# Nanobody interactions with a helical surface of ribosomal protein uL29

The helical site on uL29, a protein of the bacterial large ribosomal subunit, posed a problem of mixed chemistry. Methionine, leucine and isoleucine lay among acidic and amide side chains, so a binder had to cover nonpolar surface while leaving polar groups with partners or access to water. All structures were model-generated, and all binding effects were predicted from those interfaces rather than measured.

Target sequence: MSINDLRELSIMELENKILDLKKELMDSRFALATSQIEDTSVFKKIKKEIAQANTILNQKINDMNAEDNNE

Starting nanobody (VHH): EVQLVESGGGLVEAGGSLRLSCVASGLTRSPKIMAWFRQVPGQEREFVSHIIWRSGSTYYADSVKGRFTISRDNAKNAMYLQMNELKPDDTAVYYCAAIQFLSPGALVNGGFSFWGQGTQVTVSS

Residues were numbered sequentially along each chain, not by an antibody scheme. Initially, binder CDR3 lay against target Ile11, Met12, Glu15, Leu19, Ile61 and Asn65. Binder Phe47, His50 and Tyr59 gathered around target Met12, while binder Lys32, Ile33 and Ile52 met target Met64. Each variant was made from, and compared with, the best nanobody so far, termed the baseline.

## CDR3 and neighbouring loops on the helices

G105F greatly improved predicted target engagement. Binder Gly105 in CDR3 had offered only a backbone hydrogen bond to target Glu15. Phenylalanine kept that bond and packed against target Glu15, Ile18, Leu19 and Leu57, probably burying a largely nonpolar patch that glycine could not cover. This variant became the baseline.

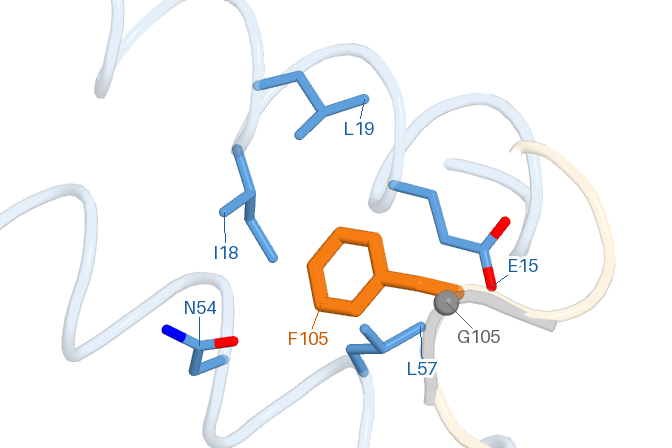
G105F, with the old side chain in gray, the new one in orange, and target Glu15, Ile18, Leu19, Asn54 and Leu57 in blue. Throughout, dashed lines are the polar contacts of just the one model drawn; a bond that most other predictions lack is treated as absent in the text.

Introduced into the baseline, I52L+Y59W+L102I impaired computed binding. In CDR2, Leu52 still met target Met64, and Trp59 kept target Met12 but lost Glu13. In CDR3, Ile102 traded target Ile11 for Met64. Binder Ile33 and Val108 also lost packing, which a new hydrogen bond from binder Lys32 apparently did not offset.

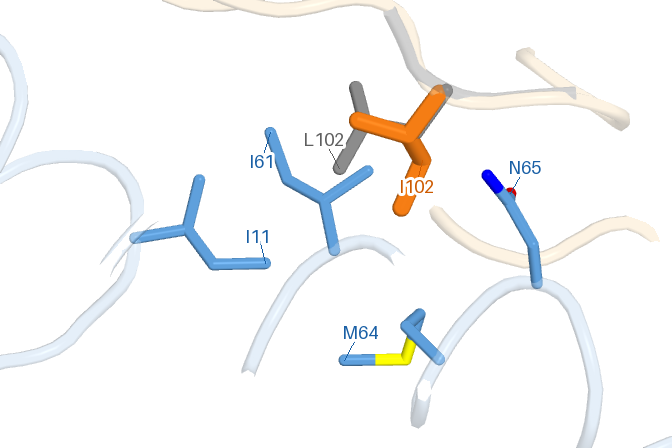
L102I beside target Ile11, Ile61, Met64 and Asn65.

A106K was predicted to impair binding severely. Binder Ala106 in CDR3 had only grazed target Glu15, yet the variant could not be placed reliably on the target. So slight a contact did not explain the loss.

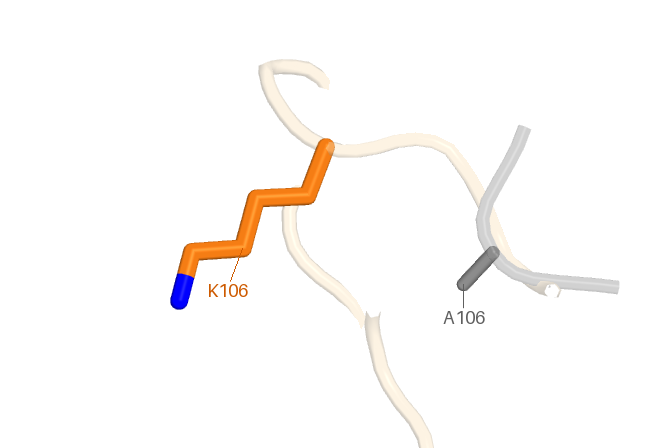
A106K overlaid on the baseline pose, with no target residue near enough to be drawn.

With F101G+L102S+L107R in place, modelled binding was far weaker, and no dependable pose emerged. In the baseline CDR3, Phe101 had rested on target Asn65, Leu102 on target Ile11 and Ile61, and Leu107 on target Ile11 and Met12. Polar replacements for the leucines plausibly suited that nonpolar surface poorly, although the three effects were not separated.

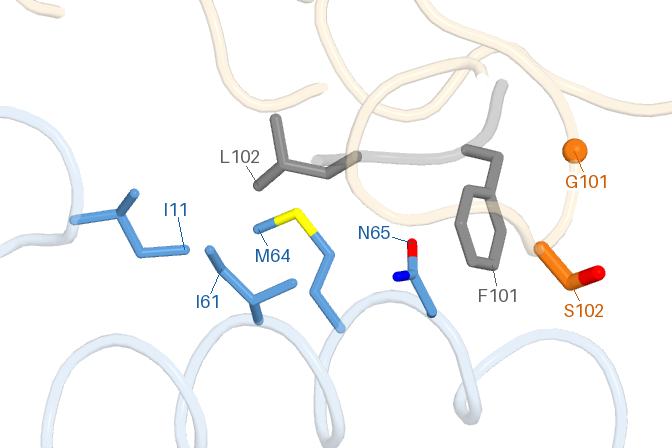
F101G+L102S overlaid on the baseline pose, near target Ile11, Ile61, Met64 and Asn65.

R54D+S103G+F105T sharply reduced predicted engagement and left the binding mode unresolved. Binder Arg54 in CDR2 had only skirted target Glu67, as Ser103 in CDR3 had target Glu15 and Ile61. Removal of the binder's well-packed Phe105 ring may have contributed, as may an added acid near target Glu67.

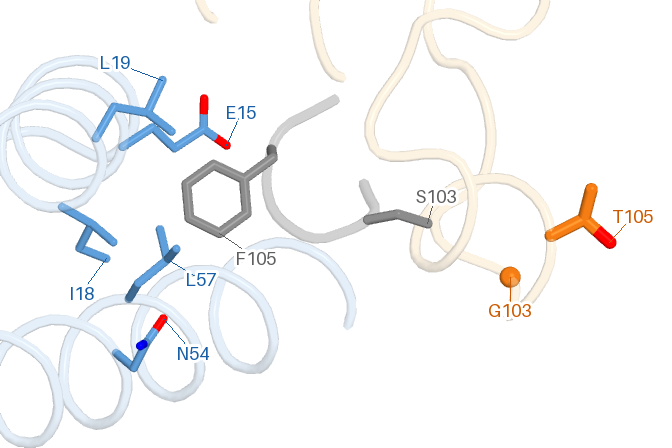
S103G+F105T superposed on the baseline pose, with target Glu15, Ile18, Leu19, Asn54 and Leu57.

Swapped in alone, L107D severely impaired predicted binding. Binder Leu107 had covered target Ile11 and Met12, whereas the aspartate variant had no reliable placement. A carboxylate would presumably be costly to bury against those hydrophobic side chains, particularly near target Glu15.

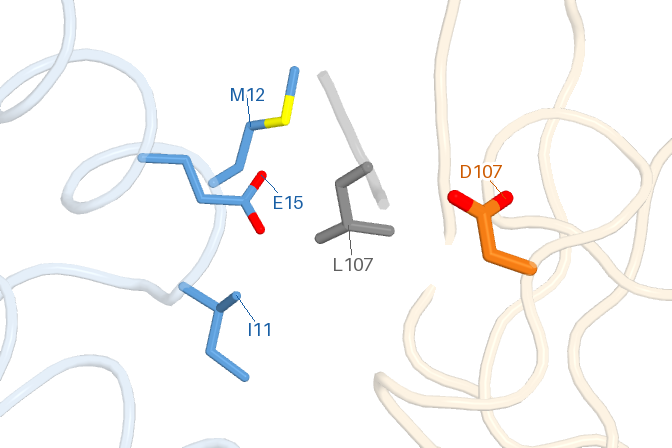
L107D overlaid on the baseline pose, beside target Ile11, Met12 and Glu15.

## The loops around target Met64 and Asn65

I33R+L102I was expected to weaken binding greatly. Binder Ile33 in CDR1 had lain against target Met64, and binder Leu102 had spanned target Ile11 and Ile61. The variant gave no trustworthy complex. Either a charge beside methionine or the altered branching at position 102 could have been responsible.

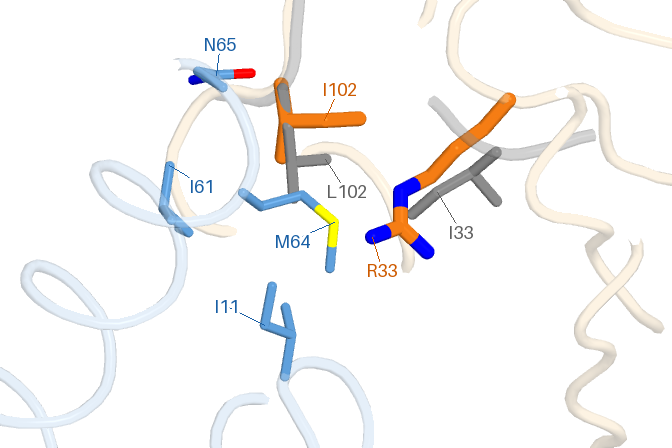
I33R+L102I with target Ile11, Ile61, Met64 and Asn65.

With I33Y+S103R in place, predicted binding was stronger, and both mutations entered the baseline. Binder Tyr33 retained the packing on target Met64, and binder Arg103, like serine, only brushed target Glu15 and Ile61. Elsewhere, binder Arg54 gained a hydrogen bond to the target Asp68 backbone, while binder Val108 lost target Leu19. Aromatic rings often pair well with methionine, but the gain could not be assigned to either mutation.

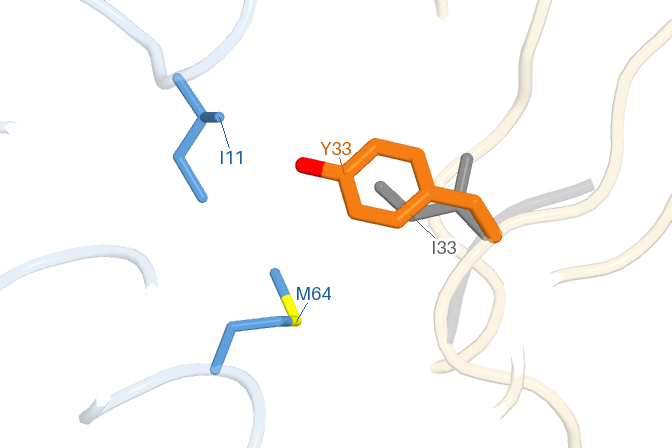
I33Y beside target Ile11 and Met64.

K32H+L102V+R103Y reduced computed engagement relative to the new baseline. In CDR1, Lys32 had hydrogen-bonded to the backbone of target Met64 and Glu67, whereas histidine bonded to target Asp68. Binder Val102 kept target Ile61 but lost Ile11, binder Tyr103 stayed marginal, and binder Arg54 lost its hydrogen bond. The shorter side chains at 32 and 102 may have lacked reach.

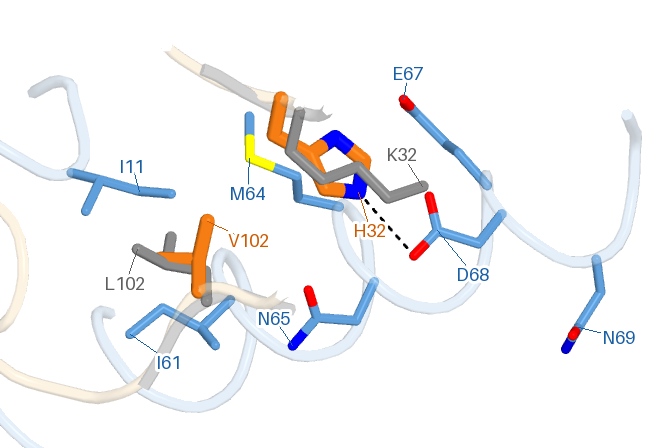
K32H+L102V with target Ile11, Ile61, Met64, Asn65, Glu67, Asp68 and Asn69.

Added to the baseline, F101K+A106N left predicted binding about the same and was not retained. Binder Lys101 gave up most of phenylalanine's contact with target Asn65, and binder Asn106, like alanine, scarcely reached target Glu15. Binder Lys32 and Arg54 lost hydrogen bonds to the backbone of target Glu67 and Asp68, respectively. The ring at 101 thus appeared dispensable.

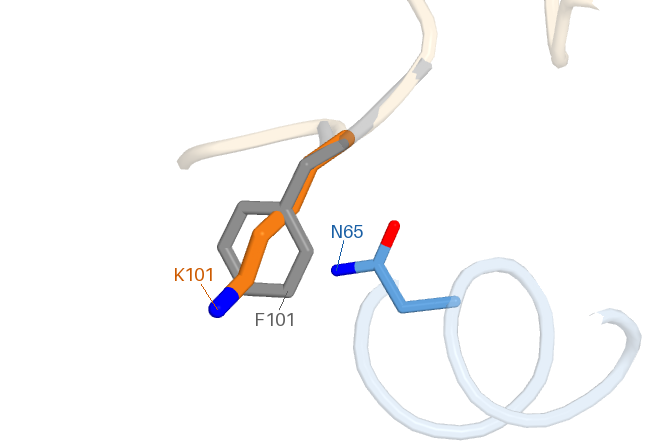
F101K next to target Asn65.

I52A+F101L+F105I was predicted to impair binding greatly. Binder Ala52 no longer reached target Met64, while binder Leu101 still met target Asn65. Binder Ile105 held target Glu15 and Ile18 but lost Leu19 and Leu57, and binder Leu102 and Leu107 lost target Ile11 and Met12, respectively. Reduced nonpolar coverage probably outweighed the new contacts, which included a salt bridge from binder Arg54 to target Glu67.

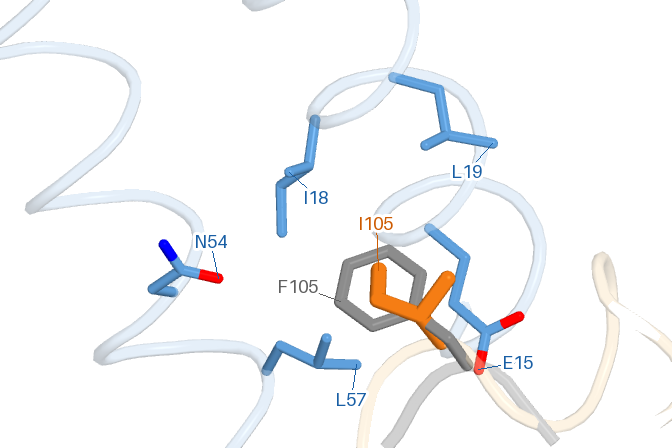
F105I with target Glu15, Ile18, Leu19, Asn54 and Leu57.

With S30G+Y33E in CDR1, computed binding was far weaker and the pose was uncertain. Binder Ser30 had contacted target Asn69 through packing and a backbone hydrogen bond, and binder Tyr33 had covered target Met64. Glycine may have loosened the loop, and glutamate was probably a poor partner for methionine.

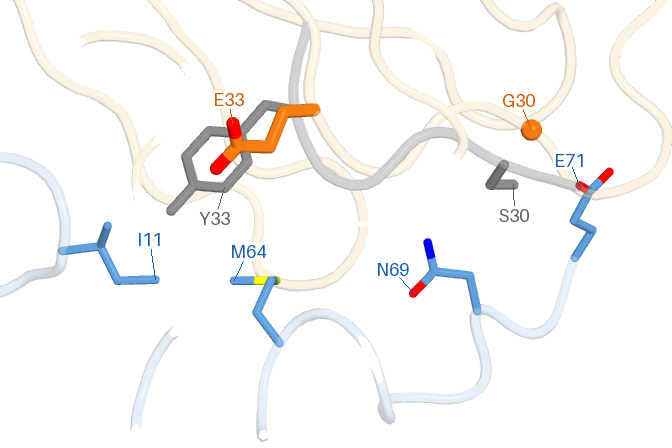
S30G+Y33E overlaid on the baseline pose, near target Ile11, Met64, Asn69 and Glu71.

Y33W alone sharply reduced predicted engagement. Tyrosine had packed against target Met64, but the tryptophan variant yielded no credible arrangement. Because isoleucine and tyrosine had both been accommodated, the larger indole may have exceeded the available space.

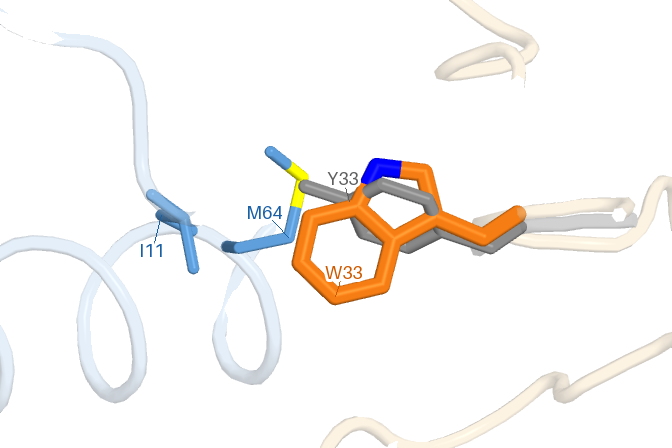
Y33W beside target Ile11 and Met64.

## The target's Leu19 patch and acidic C-terminal end

Swapped into the baseline, F101K+R103V+F105G greatly impaired modelled binding. Binder Lys101 and Val103 made only glancing contacts. Binder Gly105 preserved the backbone bond to target Glu15 but lost all the ring's packing, despite which binder Leu107 gained contacts with Glu15 and binder Arg54 exchanged its hydrogen bond for a salt bridge to target Glu67. The result mirrored G105F, consistent with a major role for that ring.

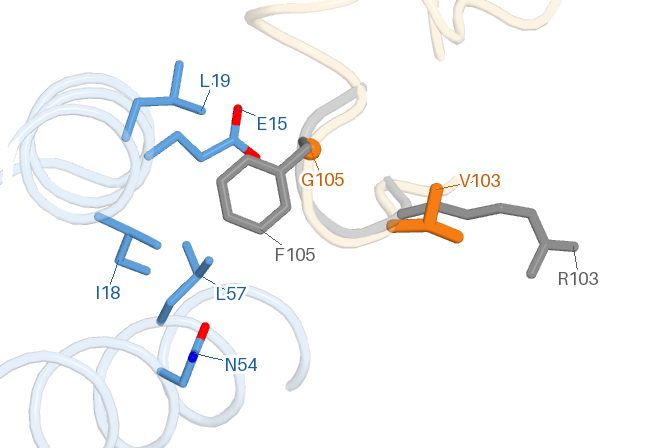
R103V+F105G with target Glu15, Ile18, Leu19, Asn54 and Leu57.

R29N+K32Y was expected to weaken binding severely, and the complex could not be modelled with confidence. In CDR1, Arg29 had only grazed target Glu71, while Lys32 had bonded to the backbone of target Met64 and Glu67. Removing two positive charges beside this acidic segment was a plausible cause.

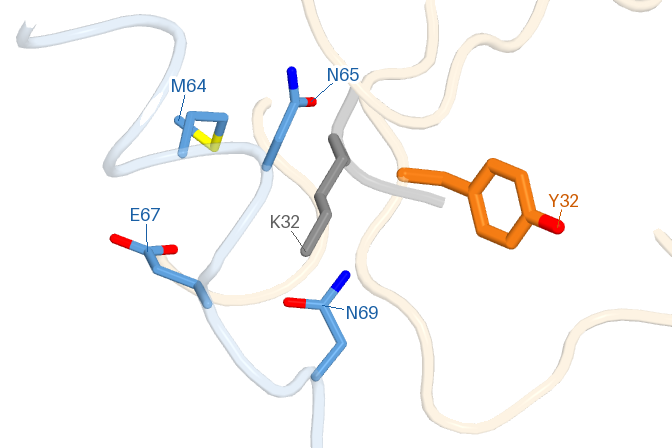
K32Y superposed on the baseline pose, near target Met64, Asn65, Glu67 and Asn69.

With F101K+N109F+F112Y in CDR3, predicted binding was stronger, and all three mutations were retained. Binder Phe109 packed against target Leu19, where asparagine had made no lasting contact. Binder Lys101 only brushed target Asn65, and position 112 remained without a steady partner. Binder Lys32 gained a salt bridge to target Asp68 and binder Arg54 packed against target Glu67, each losing a hydrogen bond to the target backbone. Added coverage of target Leu19 may have helped, but N109F was never tested alone.

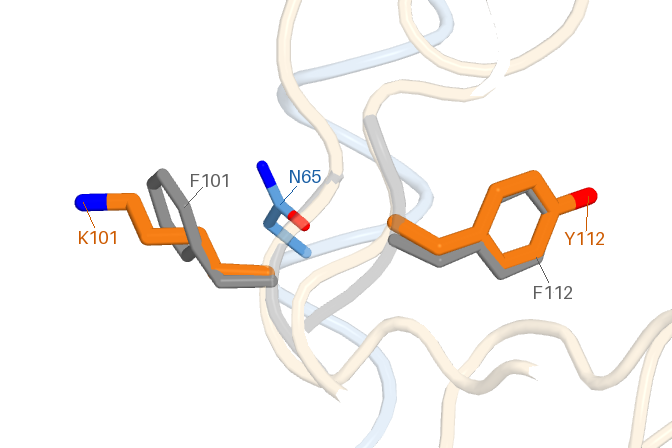
F101K+F112Y, shown with target Asn65.

## The assembled interface

The best design carried I33Y+F101K+S103R+G105F+N109F+F112Y. Its interface was modelled with confidence, and its predicted binding was far better than that of the starting nanobody.

Final sequence: EVQLVESGGGLVEAGGSLRLSCVASGLTRSPKYMAWFRQVPGQEREFVSHIIWRSGSTYYADSVKGRFTISRDNAKNAMYLQMNELKPDDTAVYYCAAIQKLRPFALVFGGYSFWGQGTQVTVSS

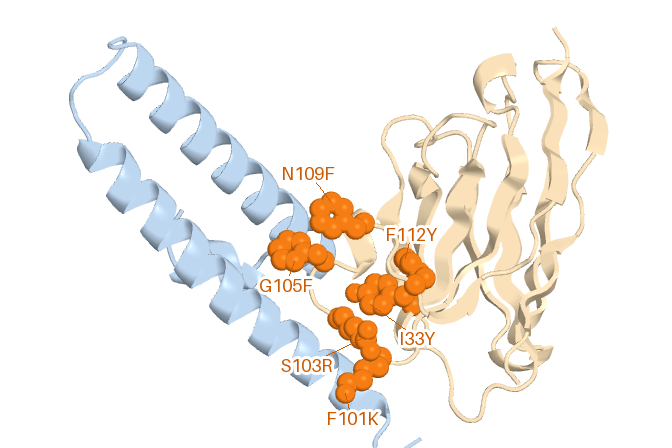
The final complex, with the target in pale blue, the binder in pale orange and the mutated side chains as orange spheres.

The predictions favored a hydrophobic CDR3 spread across the target helices. The clearest preferences were phenylalanine at binder position 105, covering target Ile18, Leu19 and Leu57, and a nonpolar side chain such as leucine at 107, over target Ile11 and Met12. Combined mutations supported, less directly, binder Leu102 between target Ile11 and Ile61, and binder Phe109 on target Leu19. In CDR1, the favored designs placed tyrosine or isoleucine at 33 against target Met64 and kept binder Arg29 and Lys32 beside the target's acidic end. Binder position 101 tolerated lysine.

The predictions argued against aspartate at binder position 107, lysine at 106 and tryptophan at 33, each very unfavorable alone. Smaller residues at 105, replacements for Leu102 or Lys32, and charged residues at 33 also seemed best avoided, although most of that evidence came from variants with several mutations.